Side-chain substitutions in an antibody Fv directed at a Priestia koreensis protein

The target is an N-acetyltransferase domain-containing protein from the bacterium Priestia koreensis. Its site comprises a helix and the loop that follows it, together with the amino-terminal segment and part of a second helix. The binder is an antibody Fv, and residues are numbered sequentially along each chain shown. All structures and binding effects described here are computed, and none is measured.

Target sequence: MQSIHSSLDYFITTDQELFDQSFICDYLHNTSYWAKGRPYDVIQKSIHNSLSFGLFKGSPSNKKQVGFARLVTDQATFAYLADVFVVEVERGQGLGKWMVETVLTHPEISDIKRVMLVTNDAHDLYAQFGFTSLATPEKVMELKRQRP

Starting design: VH: DVQLQESGPSLVKPSQTLSLTCSVTGDSVTSQFWSWIRKFPGNRLEYMGYVSFMGFAVYNPSLKSRISITRDTSKNQYYLDLNSVTTEDTATYYCANNRGYYWGQGTLVTVSA VL: DIVLTQSPATLSVTPGNSVSLSCRASQSVKRFLHWYQQKSHESPRLLIKYISTLHSGIPSRFSGSGSGTDFTLSINSVETEDFGMYFCQQGRDYLLTFGGGTKLEIK

Structure prediction before any mutation:
Amino acid sequence: MQSIHSSLDYFITTDQELFDQSFICDYLHNTSYWAKGRPYDVIQKSIHNSLSFGLFKGSPSNKKQVGFARLVTDQATFAYLADVFVVEVERGQGLGKWMVETVLTHPEISDIKRVMLVTNDAHDLYAQFGFTSLATPEKVMELKRQRP
Amino acid sequence: DVQLQESGPSLVKPSQTLSLTCSVTGDSVTSQFWSWIRKFPGNRLEYMGYVSFMGFAVYNPSLKSRISITRDTSKNQYYLDLNSVTTEDTATYYCANNRGYYWGQGTLVTVSA
Amino acid sequence: DIVLTQSPATLSVTPGNSVSLSCRASQSVKRFLHWYQQKSHESPRLLIKYISTLHSGIPSRFSGSGSGTDFTLSINSVETEDFGMYFCQQGRDYLLTFGGGTKLEIK
């Protein structure tokens, strides 16, 4: 699946053969506040087991990866949006908004009734897509485990 | 009740820009994906592209260098601009939502000298 | 690009008989195959979505079947109001495409 930006020299794809695995791993491990220190093998496993989206500058034949997003999903009942980023030097062009829309409108995703995410600082972005705080947060439970 | 209505010229000269408006009532232009589709004289349908509820557009690659689909949220309208038309662009043009539930009546645009 | 090939191009039928229209995709479209009708001087109308789900208000004489790359629209006991063009459409990609159409005409 591929989406080409209508006016900017960028595309988004779910074809993981096109992904720059080192770039994604380096960004999540070293730069992200939410995944800092996450082992590379865990990142690679998460990419492969998710519906994952790569954001690229250029064309498929001459590309540079500049962003990423992934959905943890059964593609039927539920999706969790994770690891969304655009590299800092590419921000300010609406690429993050475009990527989130492309993710949410994927044919396997567009009819899913519940999409969830966690964010420290992007509430205004996601609110534009209809995300809200949980109406009943007490119904959401988590099991936190320490990594060995 | 969602209603769509196309408006614009019925005759355009070759090399000019074809410009059409779709007026949306009963829904917001920001609440769905809105498409342009055309029907050629031989009854072939061509999906031209859409504008998303965030204002991003996707175009048919065969039209990419000539097409623009935009919207005006204050007027609740979206637009088609097709540049450098030829007689092969003669068709009935429809606006529709991307899911295909709502269609305008269509407008015939003839491209001739 | 996903190419949809419809056959036959024209189908002549006597009212009251049943017909089947074929749509073949160049690659799998999974469940994202839809059928439209266009009568003379009318806008296209959605008949069937997701292979087999009738759209609201569509008579039960219409049905859809198939999977992956091969799909069929069936009309049981064709009525005079059913004559016109029938198009399949794929929705697996962000860019949608139509088949070439089948013209259903009176024999």

In the starting model, the heavy chain lies mainly against the target helix from Lys97 to Thr105, while the light chain meets the amino terminus and the loop from His106 to Asp111. Each mutant is compared with its parent, the best design up to that point.

Heavy-chain Tyr59Arg scores below the parent and is not kept. The tyrosine, in CDR-H2, rests against target Ser6, whereas the arginine mutant cannot be placed reliably on the target. A neutral ring may suit this small polar residue better than a flexible, charged side chain does.

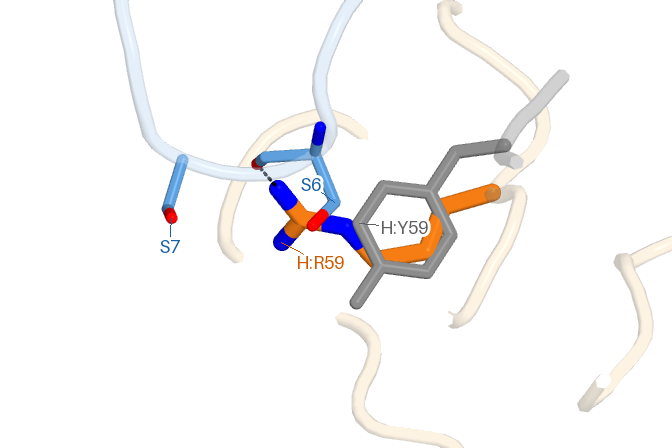
Heavy-chain Tyr59Arg near target Ser6 and Ser7, with the old side chain in gray, the new one in orange and target residues in blue. Only one of the repeated predictions is pictured each time, with dashes for its possible hydrogen bonds; the description keeps to bonds found in a majority of the models.

With heavy-chain Arg99Lys, the modelled interaction gets stronger, and this mutant becomes the parent. Both arginine and lysine at this CDR-H3 position form a salt bridge with target Asp111. The more compact charged group of lysine may fit better beside the carboxylate, but the contacts themselves do not explain the gain.

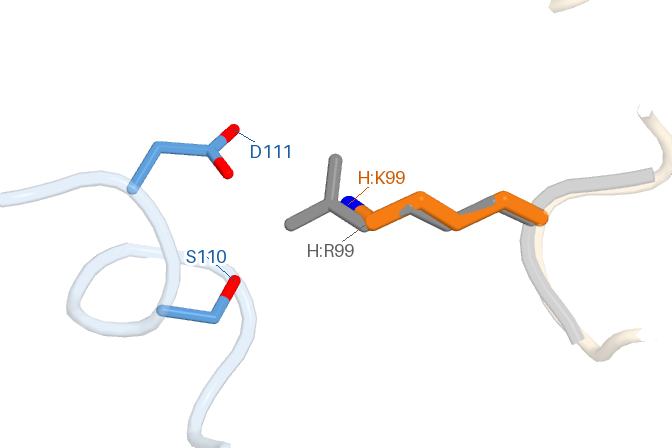
Heavy-chain Arg99Lys beside target Ser110 and Asp111.

Heavy-chain Asn98Trp scores far below the parent and is set aside. The asparagine, also in CDR-H3, has no persistent contact with the target, and the mutant has no well-defined binding orientation. No lost contact of the asparagine accounts for the drop, although the bulky indole might disturb the loop in this particular sequence background.

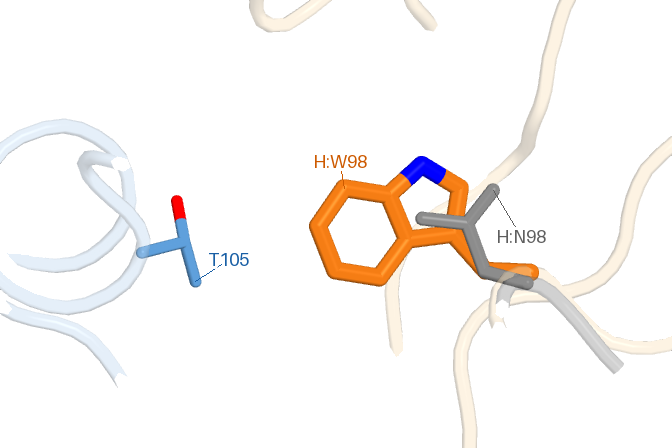
Heavy-chain Asn98Trp shown with target Thr105.

Heavy-chain Met54Glu makes the modelled interaction much weaker, so methionine stays. From CDR-H2, Met54 lies against target Lys97, Glu101, Gln128 and Phe129, and its backbone forms a hydrogen bond with Glu101. The mutant yields no dependable model of the complex. Glutamate probably gives up nonpolar packing while bringing a negative charge close to target Glu101, a cost that nearby Lys97 does not appear to offset.

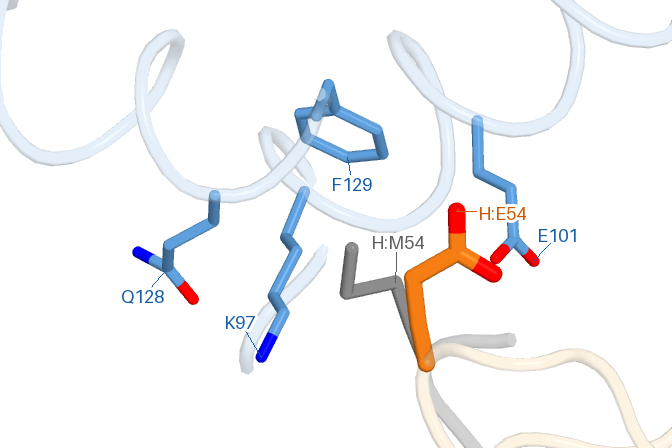
Heavy-chain Met54Glu, superimposed on the parent complex, among target Lys97, Glu101, Gln128 and Phe129.

The mutant heavy-chain Phe53Arg + heavy-chain Asn98Trp + light-chain Asp93Glu scores above the parent, and all three substitutions are carried forward. Heavy-chain residue 53 only grazes target Glu101, before and after, and light-chain residue 93 in CDR-L3 remains at the fringe of target Met1 and Pro107. Heavy-chain Trp98, like the asparagine, makes no lasting contact. Arginine could add a longer-range attraction to Glu101, but the contacts leave the gain unexplained, and no single substitution can be credited. The tryptophan that is very costly alone is tolerated here, so its effect seems to depend on the accompanying residues.

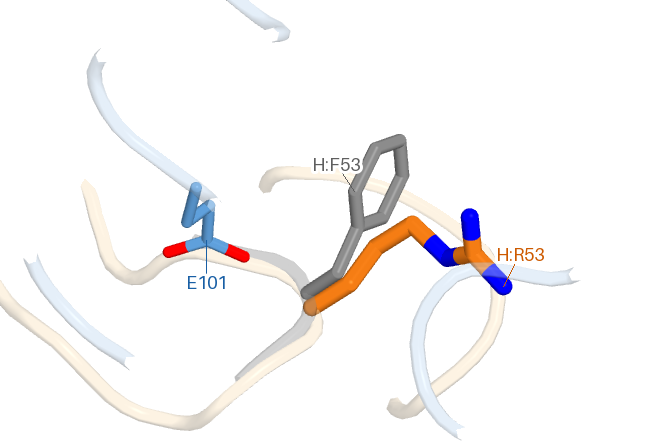
Heavy-chain Phe53Arg next to target Glu101.

For heavy-chain Phe33Trp + light-chain Arg31Tyr + light-chain Glu93Trp, the modelled interaction gets much weaker, and the parent is retained. In the parent, Phe33 of CDR-H1 sits on target Glu101 and Thr105, Arg31 of CDR-L1 forms a salt bridge with target Glu108, and Glu93 is peripheral. The mutant's placement is uncertain. It removes a charge partner and adds two large rings that may crowd the interface, and these effects cannot be separated.

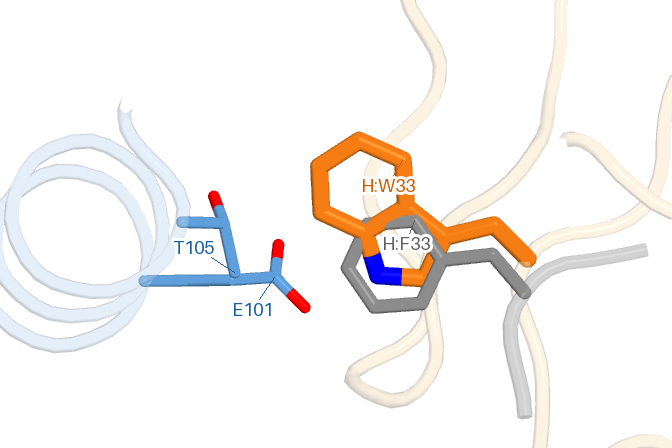
Heavy-chain Phe33Trp with target Glu101 and Thr105.

Heavy-chain Phe33Tyr + light-chain Tyr50Glu + light-chain Arg92Leu scores far below the parent and is discarded. Besides altering the ring that faces the helix, it replaces Tyr50 of CDR-L2, which hydrogen-bonds to target Asp111, and Arg92 of CDR-L3, which brushes target Met1, His106 and Pro107. No trustworthy arrangement emerges for the mutant. Both light-chain substitutions make the binder more negative near an acidic loop, so repulsion is plausible, though Phe33Tyr may also contribute.

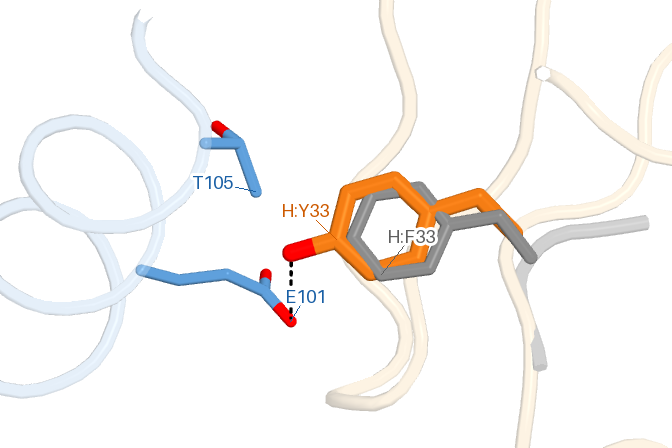
Heavy-chain Phe33Tyr with target Glu101 and Thr105.

Heavy-chain Phe33His scores above the parent and replaces it. Histidine preserves the packing against target Glu101 and forms a hydrogen bond with Thr105, which phenylalanine only rests against. Elsewhere, heavy-chain Trp98 now settles onto target Thr105 and Ser110, and light-chain Tyr94 also reaches Thr105. The smaller, polar ring seems both to supply a partner for the threonine hydroxyl and to let neighbouring side chains close in.

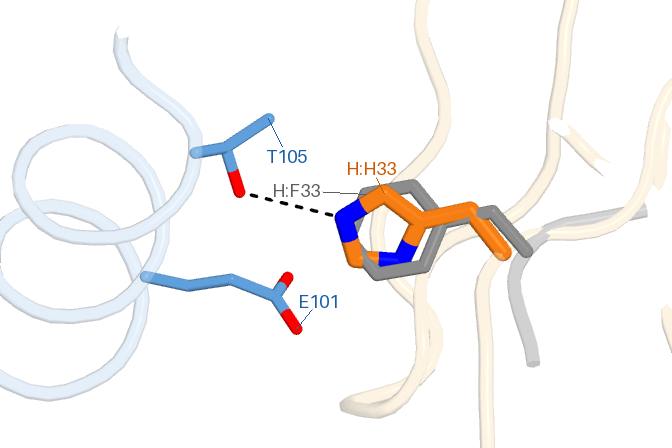
Heavy-chain Phe33His with target Glu101 and Thr105.

After heavy-chain Ser52Val, the modelled interaction is weaker, and serine is kept. The serine, in CDR-H2, hydrogen-bonds to target Glu101. Valine still touches that glutamate but cannot form the bond, and heavy-chain His33 loses its own packing there. The carboxylate appears to be better served by a small hydroxyl donor than by a branched hydrocarbon.

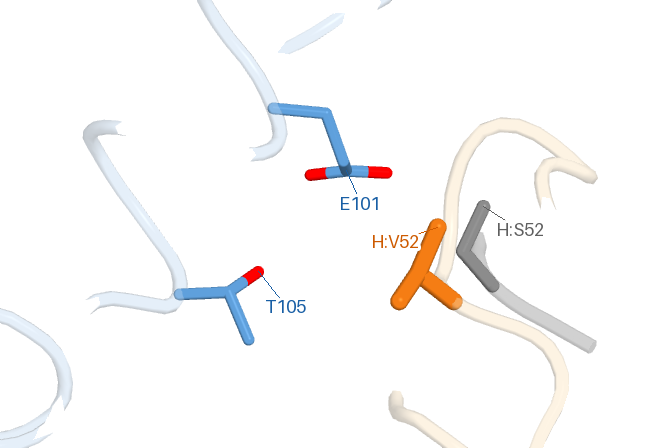
Heavy-chain Ser52Val near target Glu101 and Thr105.

The combination heavy-chain Met54Leu + heavy-chain Phe56Asn + light-chain Arg31Phe scores far below the parent and is not adopted. In the parent, Met54 spans the two target helices, Phe56 covers target Lys97 and Trp98, and Arg31 pairs with target Glu108. The mutant's position is too uncertain to assign contacts. Reduced packing by CDR-H2 and loss of the salt bridge are both likely contributors, in unknown proportions.

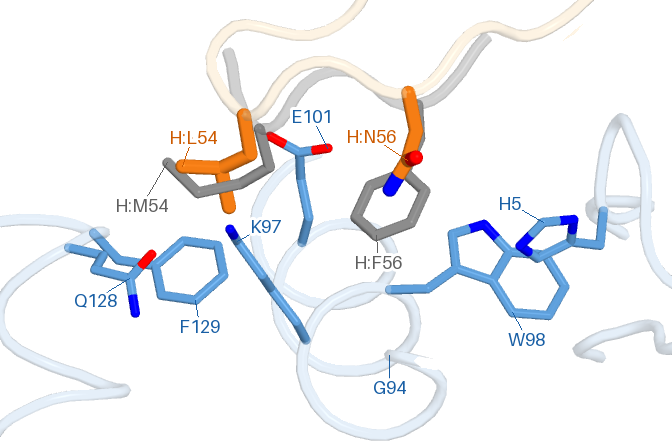
Heavy-chain Met54Leu + heavy-chain Phe56Asn, superimposed on the parent complex, with target residues including Lys97, Trp98, Glu101, Gln128 and Phe129.

Heavy-chain Arg53Gln + light-chain Phe32Tyr + light-chain Tyr50Pro leaves the modelled interaction much weaker, and the parent stands. By this stage the backbone of Arg53 hydrogen-bonds to target Glu101, while Phe32 lies on target Pro107 and Glu108 and Tyr50 bonds to target Asp111. The mutant gives no clear binding mode. Proline cannot reproduce the tyrosine's hydrogen bond and may distort CDR-L2, but its effect is not isolated from the other two substitutions.

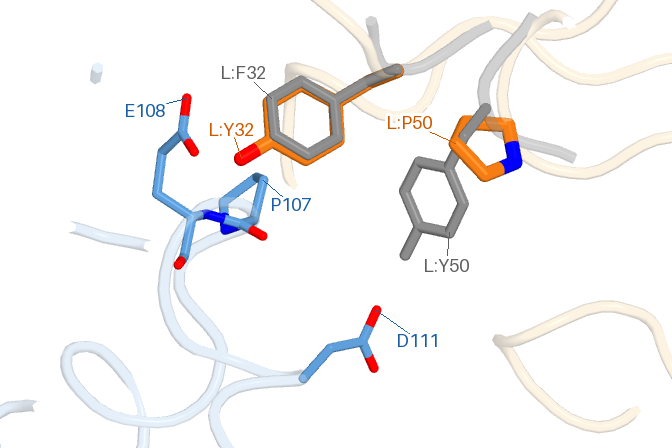
Light-chain Phe32Tyr + light-chain Tyr50Pro, superimposed on the parent complex, beside target Pro107, Glu108 and Asp111.

Light-chain Tyr94Phe scores below the parent, so tyrosine remains. Either ring at this CDR-L3 position nestles among target Met1, Gln2, Ser3, Thr102, Thr105 and His106, but only tyrosine hydrogen-bonds to the backbone of Thr102. Because the packing partners are unchanged, the comparison points to the hydroxyl as a useful part of this contact.

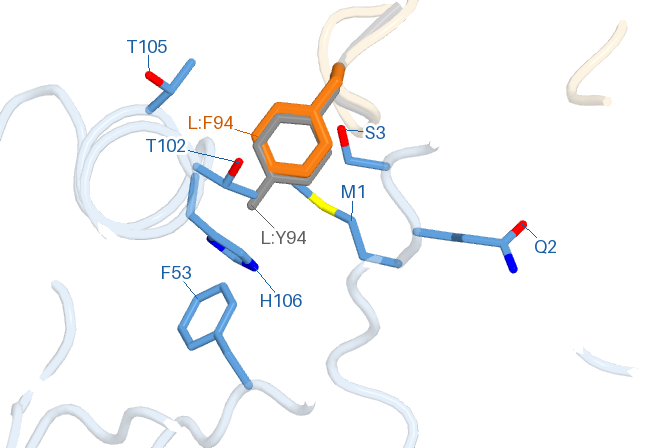
Light-chain Tyr94Phe among target Met1, Gln2, Ser3, Phe53, Thr102, Thr105 and His106.

With light-chain Arg31Asn, the modelled interaction gets weaker, and the substitution is dropped. Arginine forms a salt bridge with target Glu108, whereas the shorter, neutral asparagine makes no consistent contact. This suggests that reach and positive charge matter here, in keeping with the earlier combinations that put tyrosine or phenylalanine at this position.

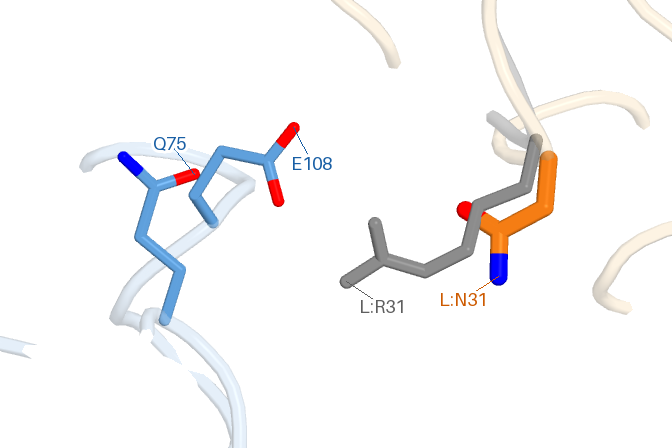
Light-chain Arg31Asn shown with target Gln75 and Glu108.

Heavy-chain Ser52Ile + heavy-chain Phe56Val + light-chain Tyr94Ile scores far below the parent and is not retained. Branched aliphatic residues replace the hydroxyl that bonds to target Glu101, the ring over target Lys97 and Trp98, and the tyrosine anchored to target Thr102. The resulting complex cannot be modelled with confidence. The single mutants at heavy-chain position 52 and light-chain position 94 suggest that the missing hydrogen bonds contribute, and lost aromatic surface may add to the cost.

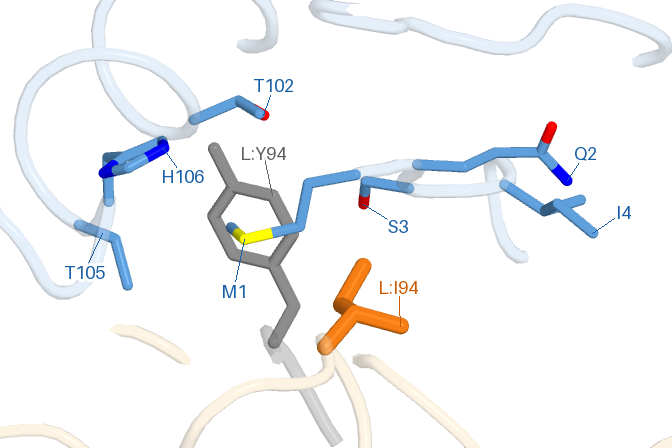
Light-chain Tyr94Ile, superimposed on the parent complex, with target Met1 to Ile4, Thr102, Thr105 and His106.

The best design overall carries heavy-chain Phe33His + Phe53Arg + Asn98Trp + Arg99Lys together with light-chain Asp93Glu. It scores far above the starting design, and its interface is predicted with confidence.

Final design: VH: DVQLQESGPSLVKPSQTLSLTCSVTGDSVTSQHWSWIRKFPGNRLEYMGYVSRMGFAVYNPSLKSRISITRDTSKNQYYLDLNSVTTEDTATYYCANWKGYYWGQGTLVTVSA VL: DIVLTQSPATLSVTPGNSVSLSCRASQSVKRFLHWYQQKSHESPRLLIKYISTLHSGIPSRFSGSGSGTDFTLSINSVETEDFGMYFCQQGREYLLTFGGGTKLEIK

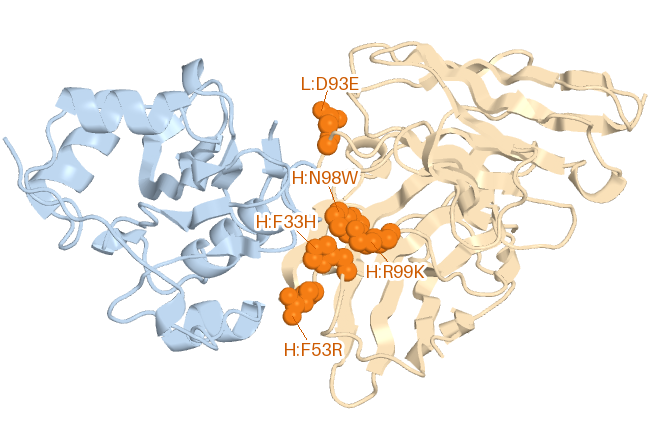
The final complex, with the target in pale blue, the binder in pale orange and the side chains that differ from the start as orange spheres.

Along the target helix, the predictions favor compact hydrogen-bonding residues flanked by larger packing ones. Heavy-chain Ser52 bonds to target Glu101 and heavy-chain His33 to target Thr105, while heavy-chain Met54 and Phe56 cover the surface around target Lys97, Trp98 and Phe129. Heavy-chain Trp98 adds packing in the final sequence, although it is unfavorable when introduced alone. Near the target's amino terminus, tyrosine is preferred at heavy-chain position 59 and at light-chain position 94, where it supplies both a ring and a hydroxyl.

At the acidic loop, the predictions favor positive charges and hydrogen-bond donors: light-chain Lys30 and Arg31 for target Glu108, and heavy-chain Lys99 and light-chain Tyr50 for target Asp111, with light-chain Phe32 lying over target Pro107. They argue against placing acidic side chains near the target's carboxylates, removing bonded hydroxyls or salt bridges, and replacing several established contact residues at once.